Interviewer: What surface does this 77-residue minibinder cover on its target, a glycosyltransferase from Citrobacter freundii?

The target sequence is: MNQDIHVDVILAAHNGAKFIQQQIFSILEQSHTALNLIVTDDGSSDGTVDLIHNISKQDPRVSCHVCNNAAGVVKNFNNGIQFSTADYILFCDQDDVWEKDKIELMLNEIREQEIINGEKVPCLGFSNLRIVDENLNLINDDFYNYSKLDPNNNLALNYLTWRSSVYGCTVIMNSILLKMAGMVPEHIAMHDHWYAFQAARSGKIFYMARPLVNYRQHSANVVGAQQRSTFAR

The starting binder is: RYPFLYKGYDLTVEEAAKMIKVGLEMMPDDIKEMIGVEPGEPLSNAELLKKDIEYSKDVTEDQLKVLNKVIKILEKE

The two are predicted to dock like this:
Amino acid sequence: MNQDIHVDVILAAHNGAKFIQQQIFSILEQSHTALNLIVTDDGSSDGTVDLIHNISKQDPRVSCHVCNNAAGVVKNFNNGIQFSTADYILFCDQDDVWEKDKIELMLNEIREQEIINGEKVPCLGFSNLRIVDENLNLINDDFYNYSKLDPNNNLALNYLTWRSSVYGCTVIMNSILLKMAGMVPEHIAMHDHWYAFQAARSGKIFYMARPLVNYRQHSANVVGAQQRSTFAR
Amino acid sequence: RYPFLYKGYDLTVEEAAKMIKVGLEMMPDDIKEMIGVEPGEPLSNAELLKKDIEYSKDVTEDQLKVLNKVIKILEKE
Repeated sequence: MNQDIHVDVILAAHNGAKFIQQQIFSILEQSHTALNLIVTDDGSSDGTVDLIHNISKQDPRVSCHVCNNAAGVVKNFNNGIQFSTADYILFCDQDDVWEKDKIELMLNEIREQEIINGEKVPCLGFSNLRIVDENLNLINDDFYNYSKLDPNNNLALNYLTWRSSVYGCTVIMNSILLKMAGMVPEHIAMHDHWYAFQAARSGKIFYMARPLVNYRQHSANVVGAQQRSTFAR
Repeated sequence: RYPFLYKGYDLTVEEAAKMIKVGLEMMPDDIKEMIGVEPGEPLSNAELLKKDIEYSKDVTEDQLKVLNKVIKILEKE
């Protein structure tokens, strides 16, 4: 059944020592256990790599791949993507906490979408998020409502031409999409936008309203949540 | 540095223009027709973006300021 289907979780790390262990354990403790956690590190200097190595000694599902010249989030994810061999891929940030059933729910849904739309169709799913503070205290339980973004806009290719509200930490995609889209090109700002655009162009995107990620807000975020005042619609 | 038009990415206008150009050049014909491009109409990337903005009734004033700068970049070449 789906419990035996192997998935790859690609986690991009850079100076993540403060939060990365909690994120990693939220993945290793998923209800879906057939997974590899592929950590790709962009030359951390704060002990992040040592933390990952210590965990990998205790759990063989964890690997760490250091890339000392990724020069940003996209190139770091590309470094991790090259090691993926599973039929389903999820992206992961170093500073969140996943809901215990996130992989199970997303895997069940993408496989159902493949039944509906065709088993060889590129497919990407994304979910809602909760917004939490540094200590995981709830700020808001509905990221899209809080941010005044309509997640269904991401189902329209013309919307995705110059914007996206697909957040990579909420993404599952099939390997068909990865093979067709390839690595993220140089001029693309974010991996999640690239794969969402390619899925909309050549396959299928679906949205799961359930918040499956506890999206942590702190001063070191690359992309943070904000109460919309300037770009809200 | 400007916030990226969505998701708050910290991109320059030049970086945003390069990314948007990729999306515009990959736009399928049926999507072009949906946003008001006539069959056989030879549109530049700048003209395509203007059509997409016009079709998209939810563009904010701040987004439009950045998009107009992107359009200027795309009109060069």

Designer: It covers the target's helices and loops around Trp162, Ile188, His193 and Phe197. Every structure and binding outcome here is computed rather than measured.

Interviewer: Binder Met19 rests against target Ala189 and His193. Is M19V likely to make the binder stickier?

Designer: No, likely far less sticky. No reliable binding arrangement emerges. Valine is shorter and branches near the backbone, so it may lack the reach or suit the helix poorly.

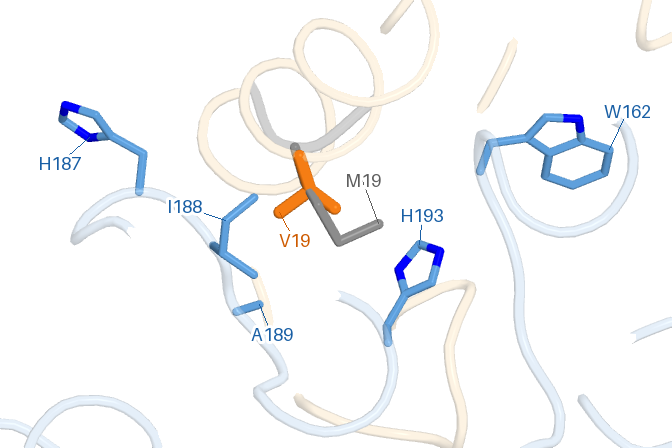
M19V is shown near target Ala189 and His193, with the old side chain gray, the new one orange and target residues blue. Throughout, dashed lines are the polar contacts of just the one model drawn; the text counts only contacts that most of the models share.

Interviewer: Binder Lys7 touches target Ser164, Ser165 and Tyr167, hydrogen-bonds to the Val166 backbone and forms a salt bridge with Asp192. Judge K7N: does binding drop?

Designer: No, predicted binding holds about steady. Asparagine keeps the Val166 and Tyr167 contacts, suggesting that the salt bridge is dispensable. The parent sequence, our best so far, stays unchanged.

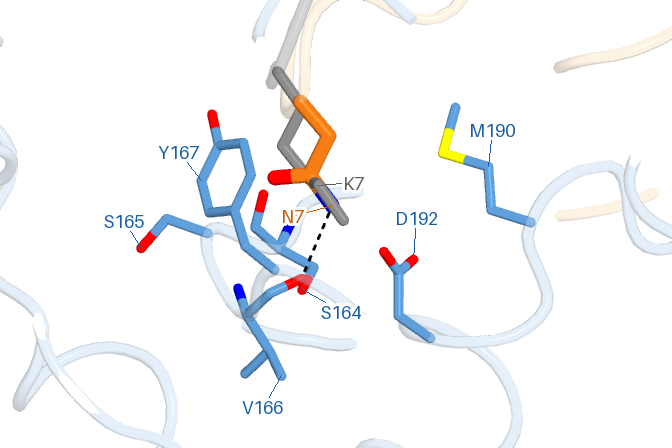
K7N is shown with target Val166, Tyr167 and Asp192.

Interviewer: Binder Met26 lies against target Trp194, Phe197 and Arg201. Hypothetically, would M26E make binding worse or better?

Designer: Far worse, by prediction, and the binder's placement becomes uncertain. Despite the nearby arginine, a charge is probably costly to bury against two aromatic rings.

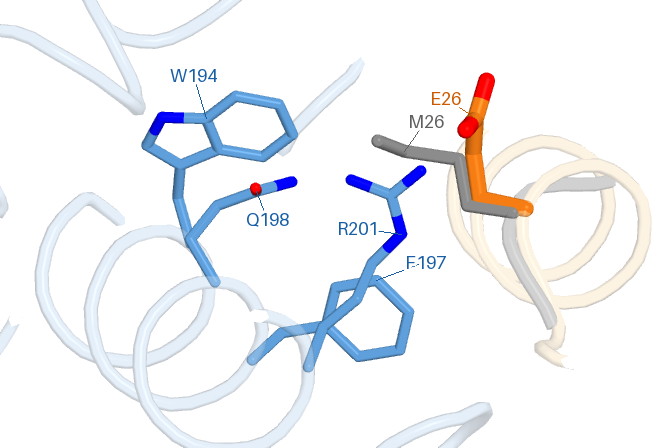
M26E is overlaid on the parent's pose beside target Trp194, Phe197 and Arg201.

Interviewer: Back at binder Met19, beside target Ala189 and His193, is M19Y likely to be stickier?

Designer: No, likely less sticky. The binder shifts, and tyrosine meets target His187, Ile188 and Ala189 but not His193. With both valine and tyrosine falling short, the site seems to suit methionine's slender, flexible shape.

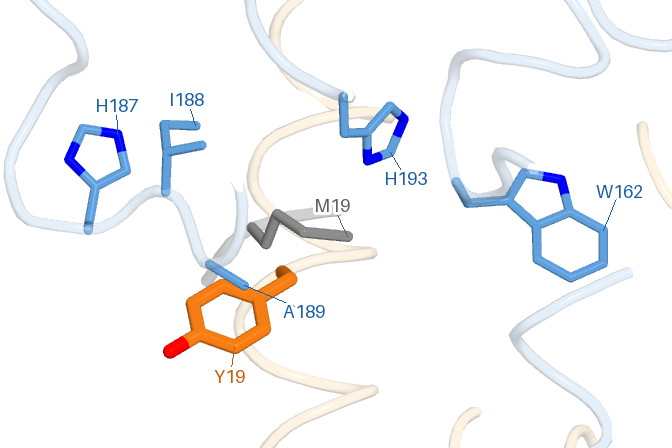
M19Y is shown with target His187, Ile188, Ala189 and His193.

Interviewer: Binder Ile20 contacts target Trp162. Does binding drop with I20L?

Designer: Yes, predicted binding drops sharply, leaving no dependable placement. Both side chains are greasy and equal in size, so the position of the branch probably matters for the fit.

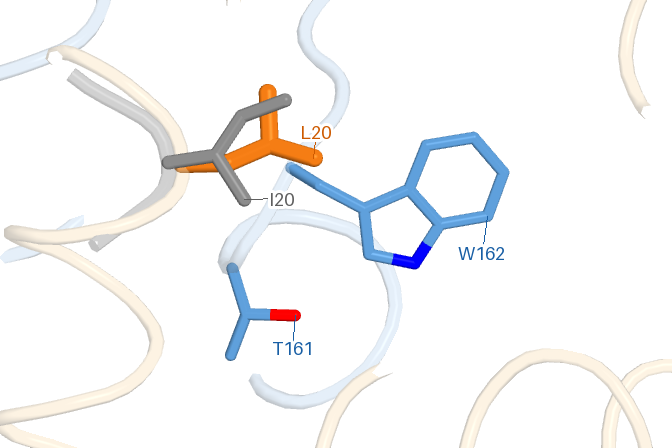
I20L is shown with target Thr161 and Trp162.

Interviewer: Binder Tyr55, in the fourth helix, only grazes target Asn158. Would Y55Q bind worse or better?

Designer: Worse, in the prediction, with no clear way to dock. That faint contact doesn't explain the loss, though the ring might support the binder's own fold.

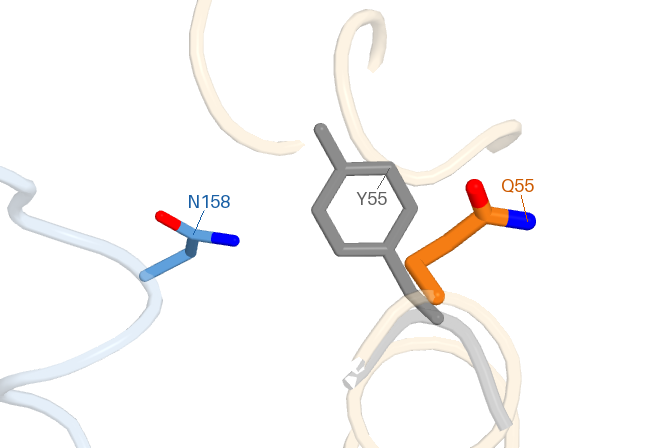
Y55Q is shown with target Asn158.

Interviewer: Binder Tyr9 leans on target Met190 and hydrogen-bonds to Asp192. Is Y9M likely to make it stickier?

Designer: No, likely less sticky. This candidate cannot be placed with confidence. Methionine has neither the ring nor the hydroxyl, and either loss could matter.

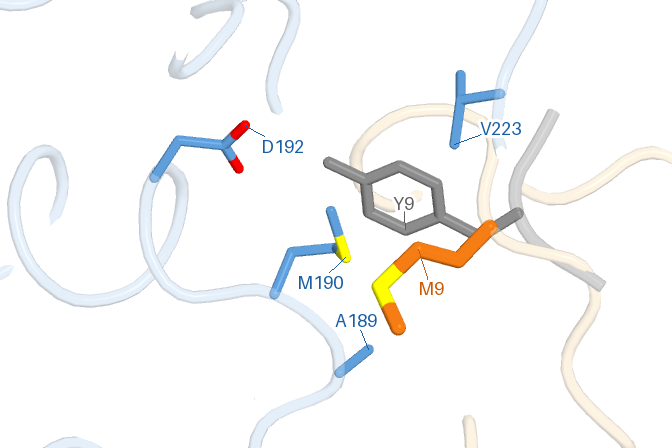
Y9M is overlaid on the parent's pose near target Met190 and Asp192.

Interviewer: Binder Gln63, in the fifth helix, sits against target Trp162. Judge Q63E: does binding drop?

Designer: No, predicted binding climbs, and Q63E joins the parent sequence. The similarly shaped glutamate still touches Trp162, while binder Tyr55 settles against target Asn158. That contact also appears with K7N without benefit, so the contacts leave this gain unexplained.

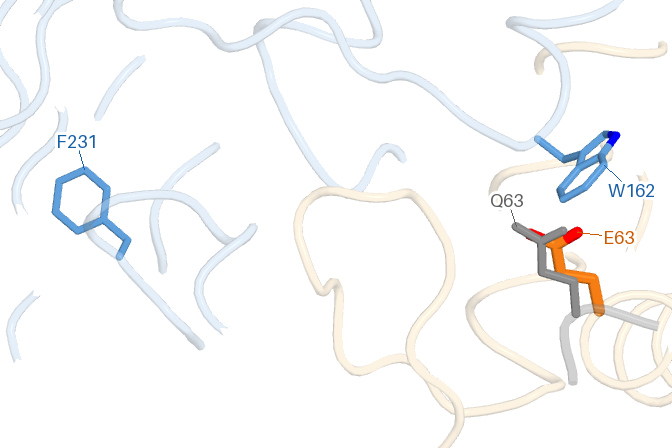
Q63E is shown with target Trp162 and Phe231.

Interviewer: Binder Phe4, in the opening loop, brushes target Trp162. Is F4V likely to be stickier than this new parent?

Designer: No, likely less sticky. Valine just skims target Phe231, and binder Tyr6 picks up target Ser164. The larger ring may help position the loop, but these contacts offer little explanation.

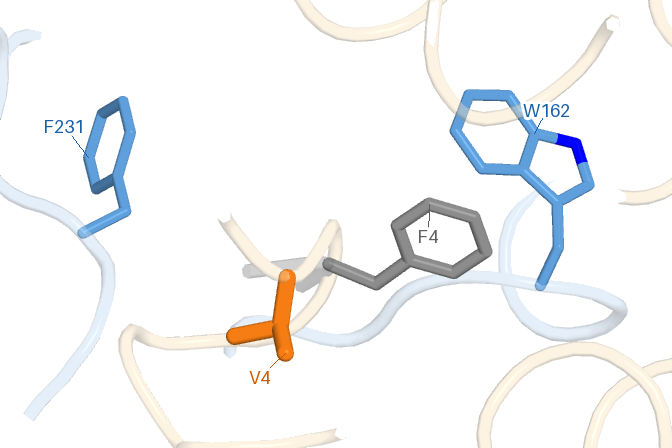
F4V is shown with target Trp162 and Phe231.

Interviewer: Binder Leu5 presses on target Trp162. Does binding drop with L5Q?

Designer: Yes, it is predicted to drop steeply. Glutamine finds no lasting contact, the binder shifts, and its Tyr9 and Met19 lose target Ala189 and Ile188, respectively. A polar amide is probably a poor substitute for leucine against tryptophan.

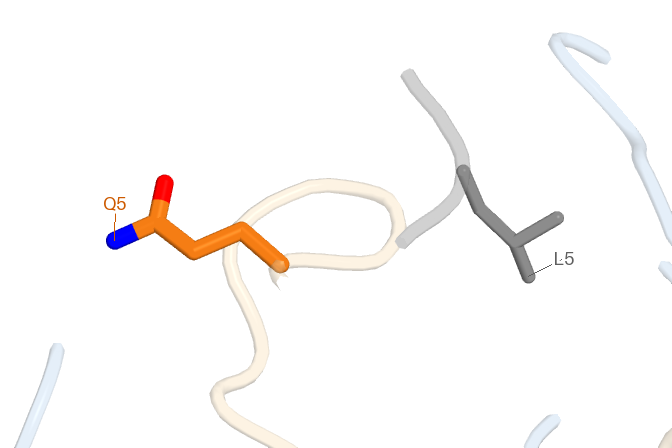
L5Q is shown with the old binder overlaid on the new pose.

Interviewer: Binder Leu24, in the second helix, touches target Thr161. Hypothetically, is L24H worse or better?

Designer: Far worse, as modelled. Histidine hardly reaches Thr161. Some contacts form elsewhere, but binder Tyr9 loses target Ala189 and binder Glu63 loses target Trp162. The polar ring may disturb packing well beyond its own site.

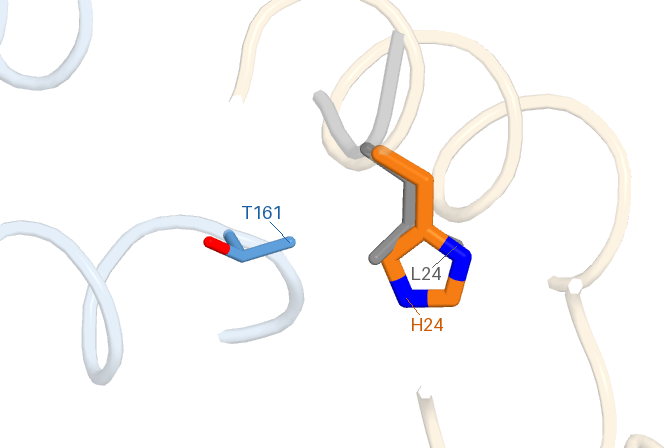
L24H is shown with target Thr161.

Interviewer: Next door, binder Gly23 has only glancing contact with target Thr161 and Phe197. Is G23F likely to be stickier?

Designer: Yes, likely far stickier. Phenylalanine nestles among target Thr161, Ile188, His193, Trp194 and Phe197, apparently filling a largely hydrophobic pocket that glycine leaves empty. Target Thr161 also trades its contact with binder Leu24 for a hydrogen bond to binder Asp52. The parent sequence becomes G23F/Q63E.

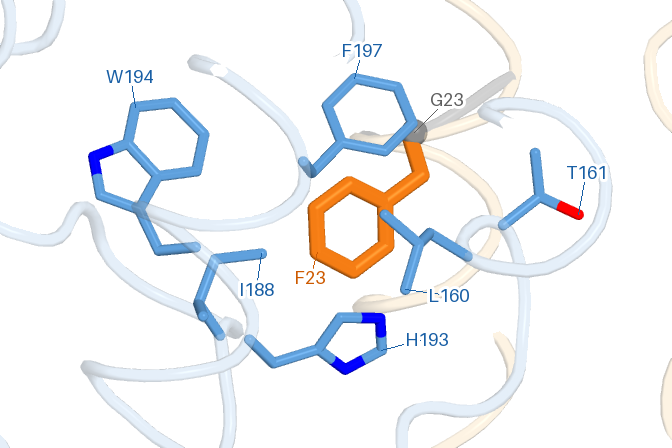
G23F is shown with target Thr161, Ile188, His193, Trp194 and Phe197.

Interviewer: In this parent, binder Lys7 still engages target Val166, Tyr167 and Asp192. Judge the charge reversal K7E: does binding drop?

Designer: No, it is expected to hold roughly steady. The binder shifts, and glutamate touches target Arg228 while its backbone hydrogen-bonds to that of target Ser229. These contacts may offset the lost ones. The mutation is not carried forward.

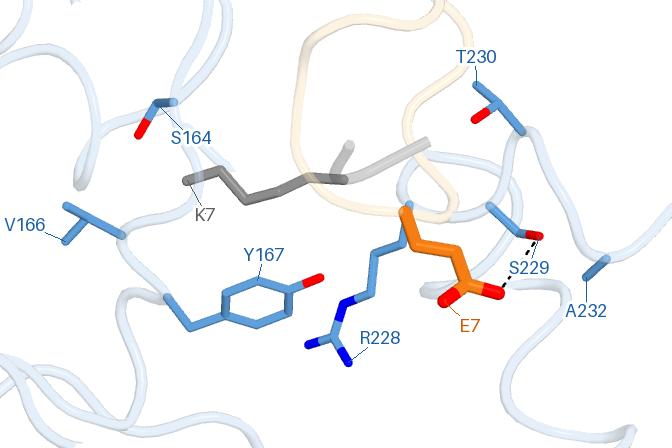
K7E is shown with target Val166, Tyr167, Arg228 and Ser229.

Interviewer: Binder Phe23 contacts target Thr161, Ile188, His193, Trp194 and Phe197. Would F23V make binding worse or better?

Designer: Worse, by prediction. Valine keeps only Thr161 and Phe197, and binder Asp52 loses its hydrogen bond to target Asn158. The pocket seems to reward size and reach as well as greasiness, and phenylalanine stays.

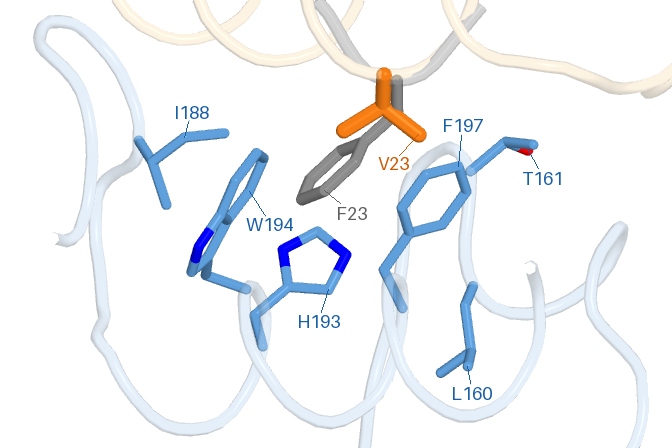
F23V is shown with target Thr161, Trp194 and Phe197.

Interviewer: Binder Gly8, in the first helix, has no consistent contact with the target. Is G8K likely to make it stickier?

Designer: Yes, likely stickier, and the mutation is kept. The binder shifts, and Lys8 hydrogen-bonds to the backbones of target Ser164 and Val166 while lying against Tyr167. Binder Lys7 gives up target Val166, Tyr167 and Asp192. Binder Pro3 and Leu5 gain backbone-to-backbone hydrogen bonds with target Ser164 and Trp162, respectively. Reaching this target loop from the neighbouring position plausibly seats the binder's N-terminal stretch better.

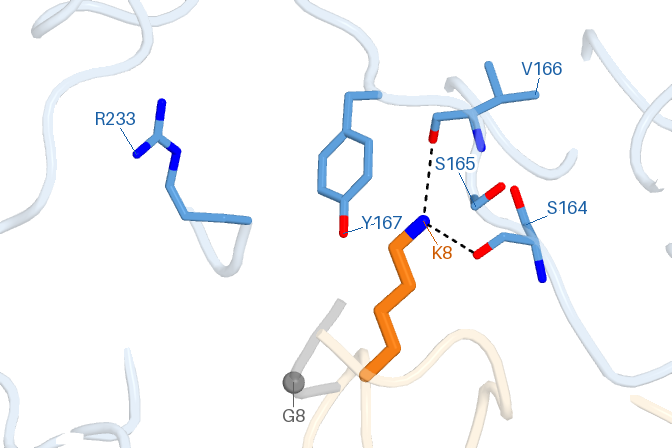
G8K is shown with target Ser164, Val166 and Tyr167.

Interviewer: Which candidate is best overall?

Designer: G8K/G23F/Q63E, which has a confidently modelled interface and is predicted to bind far better than the start.

Its sequence is: RYPFLYKKYDLTVEEAAKMIKVFLEMMPDDIKEMIGVEPGEPLSNAELLKKDIEYSKDVTEDELKVLNKVIKILEKE

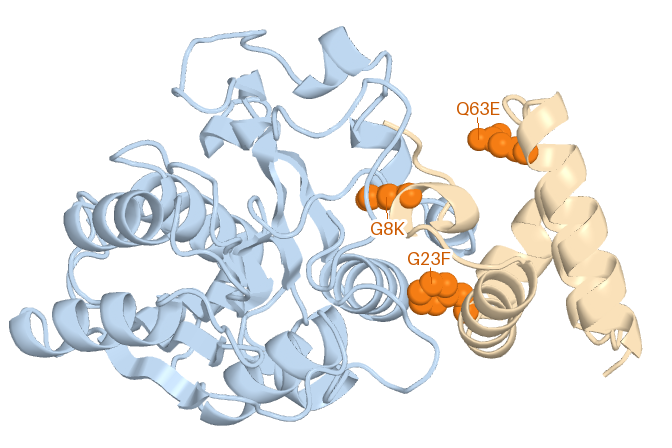
The whole final complex is shown with the target pale blue, the binder pale orange and the G8K/G23F/Q63E side chains as orange spheres.

Interviewer: What does this target want from a binder?

Designer: The predictions favor a large aromatic side chain at binder position 23, in the pocket by target Trp194 and Phe197, flanked by flexible methionines at 19 and 26. Around target Trp162, they favor the binder's hydrophobic Leu5 and Ile20, along with glutamate at 63. They also favor lysine at 8 to hydrogen-bond to the target's loop backbone, and keeping the binder's Phe4, Tyr9 and Tyr55 rings. Binder position 7 tolerates asparagine or glutamate, at least while position 8 is glycine.

They disfavor the polar or charged replacements at binder positions 5, 24 and 26, a small residue at 23, and changes of shape at 19 and 20, even one as subtle as isoleucine to leucine.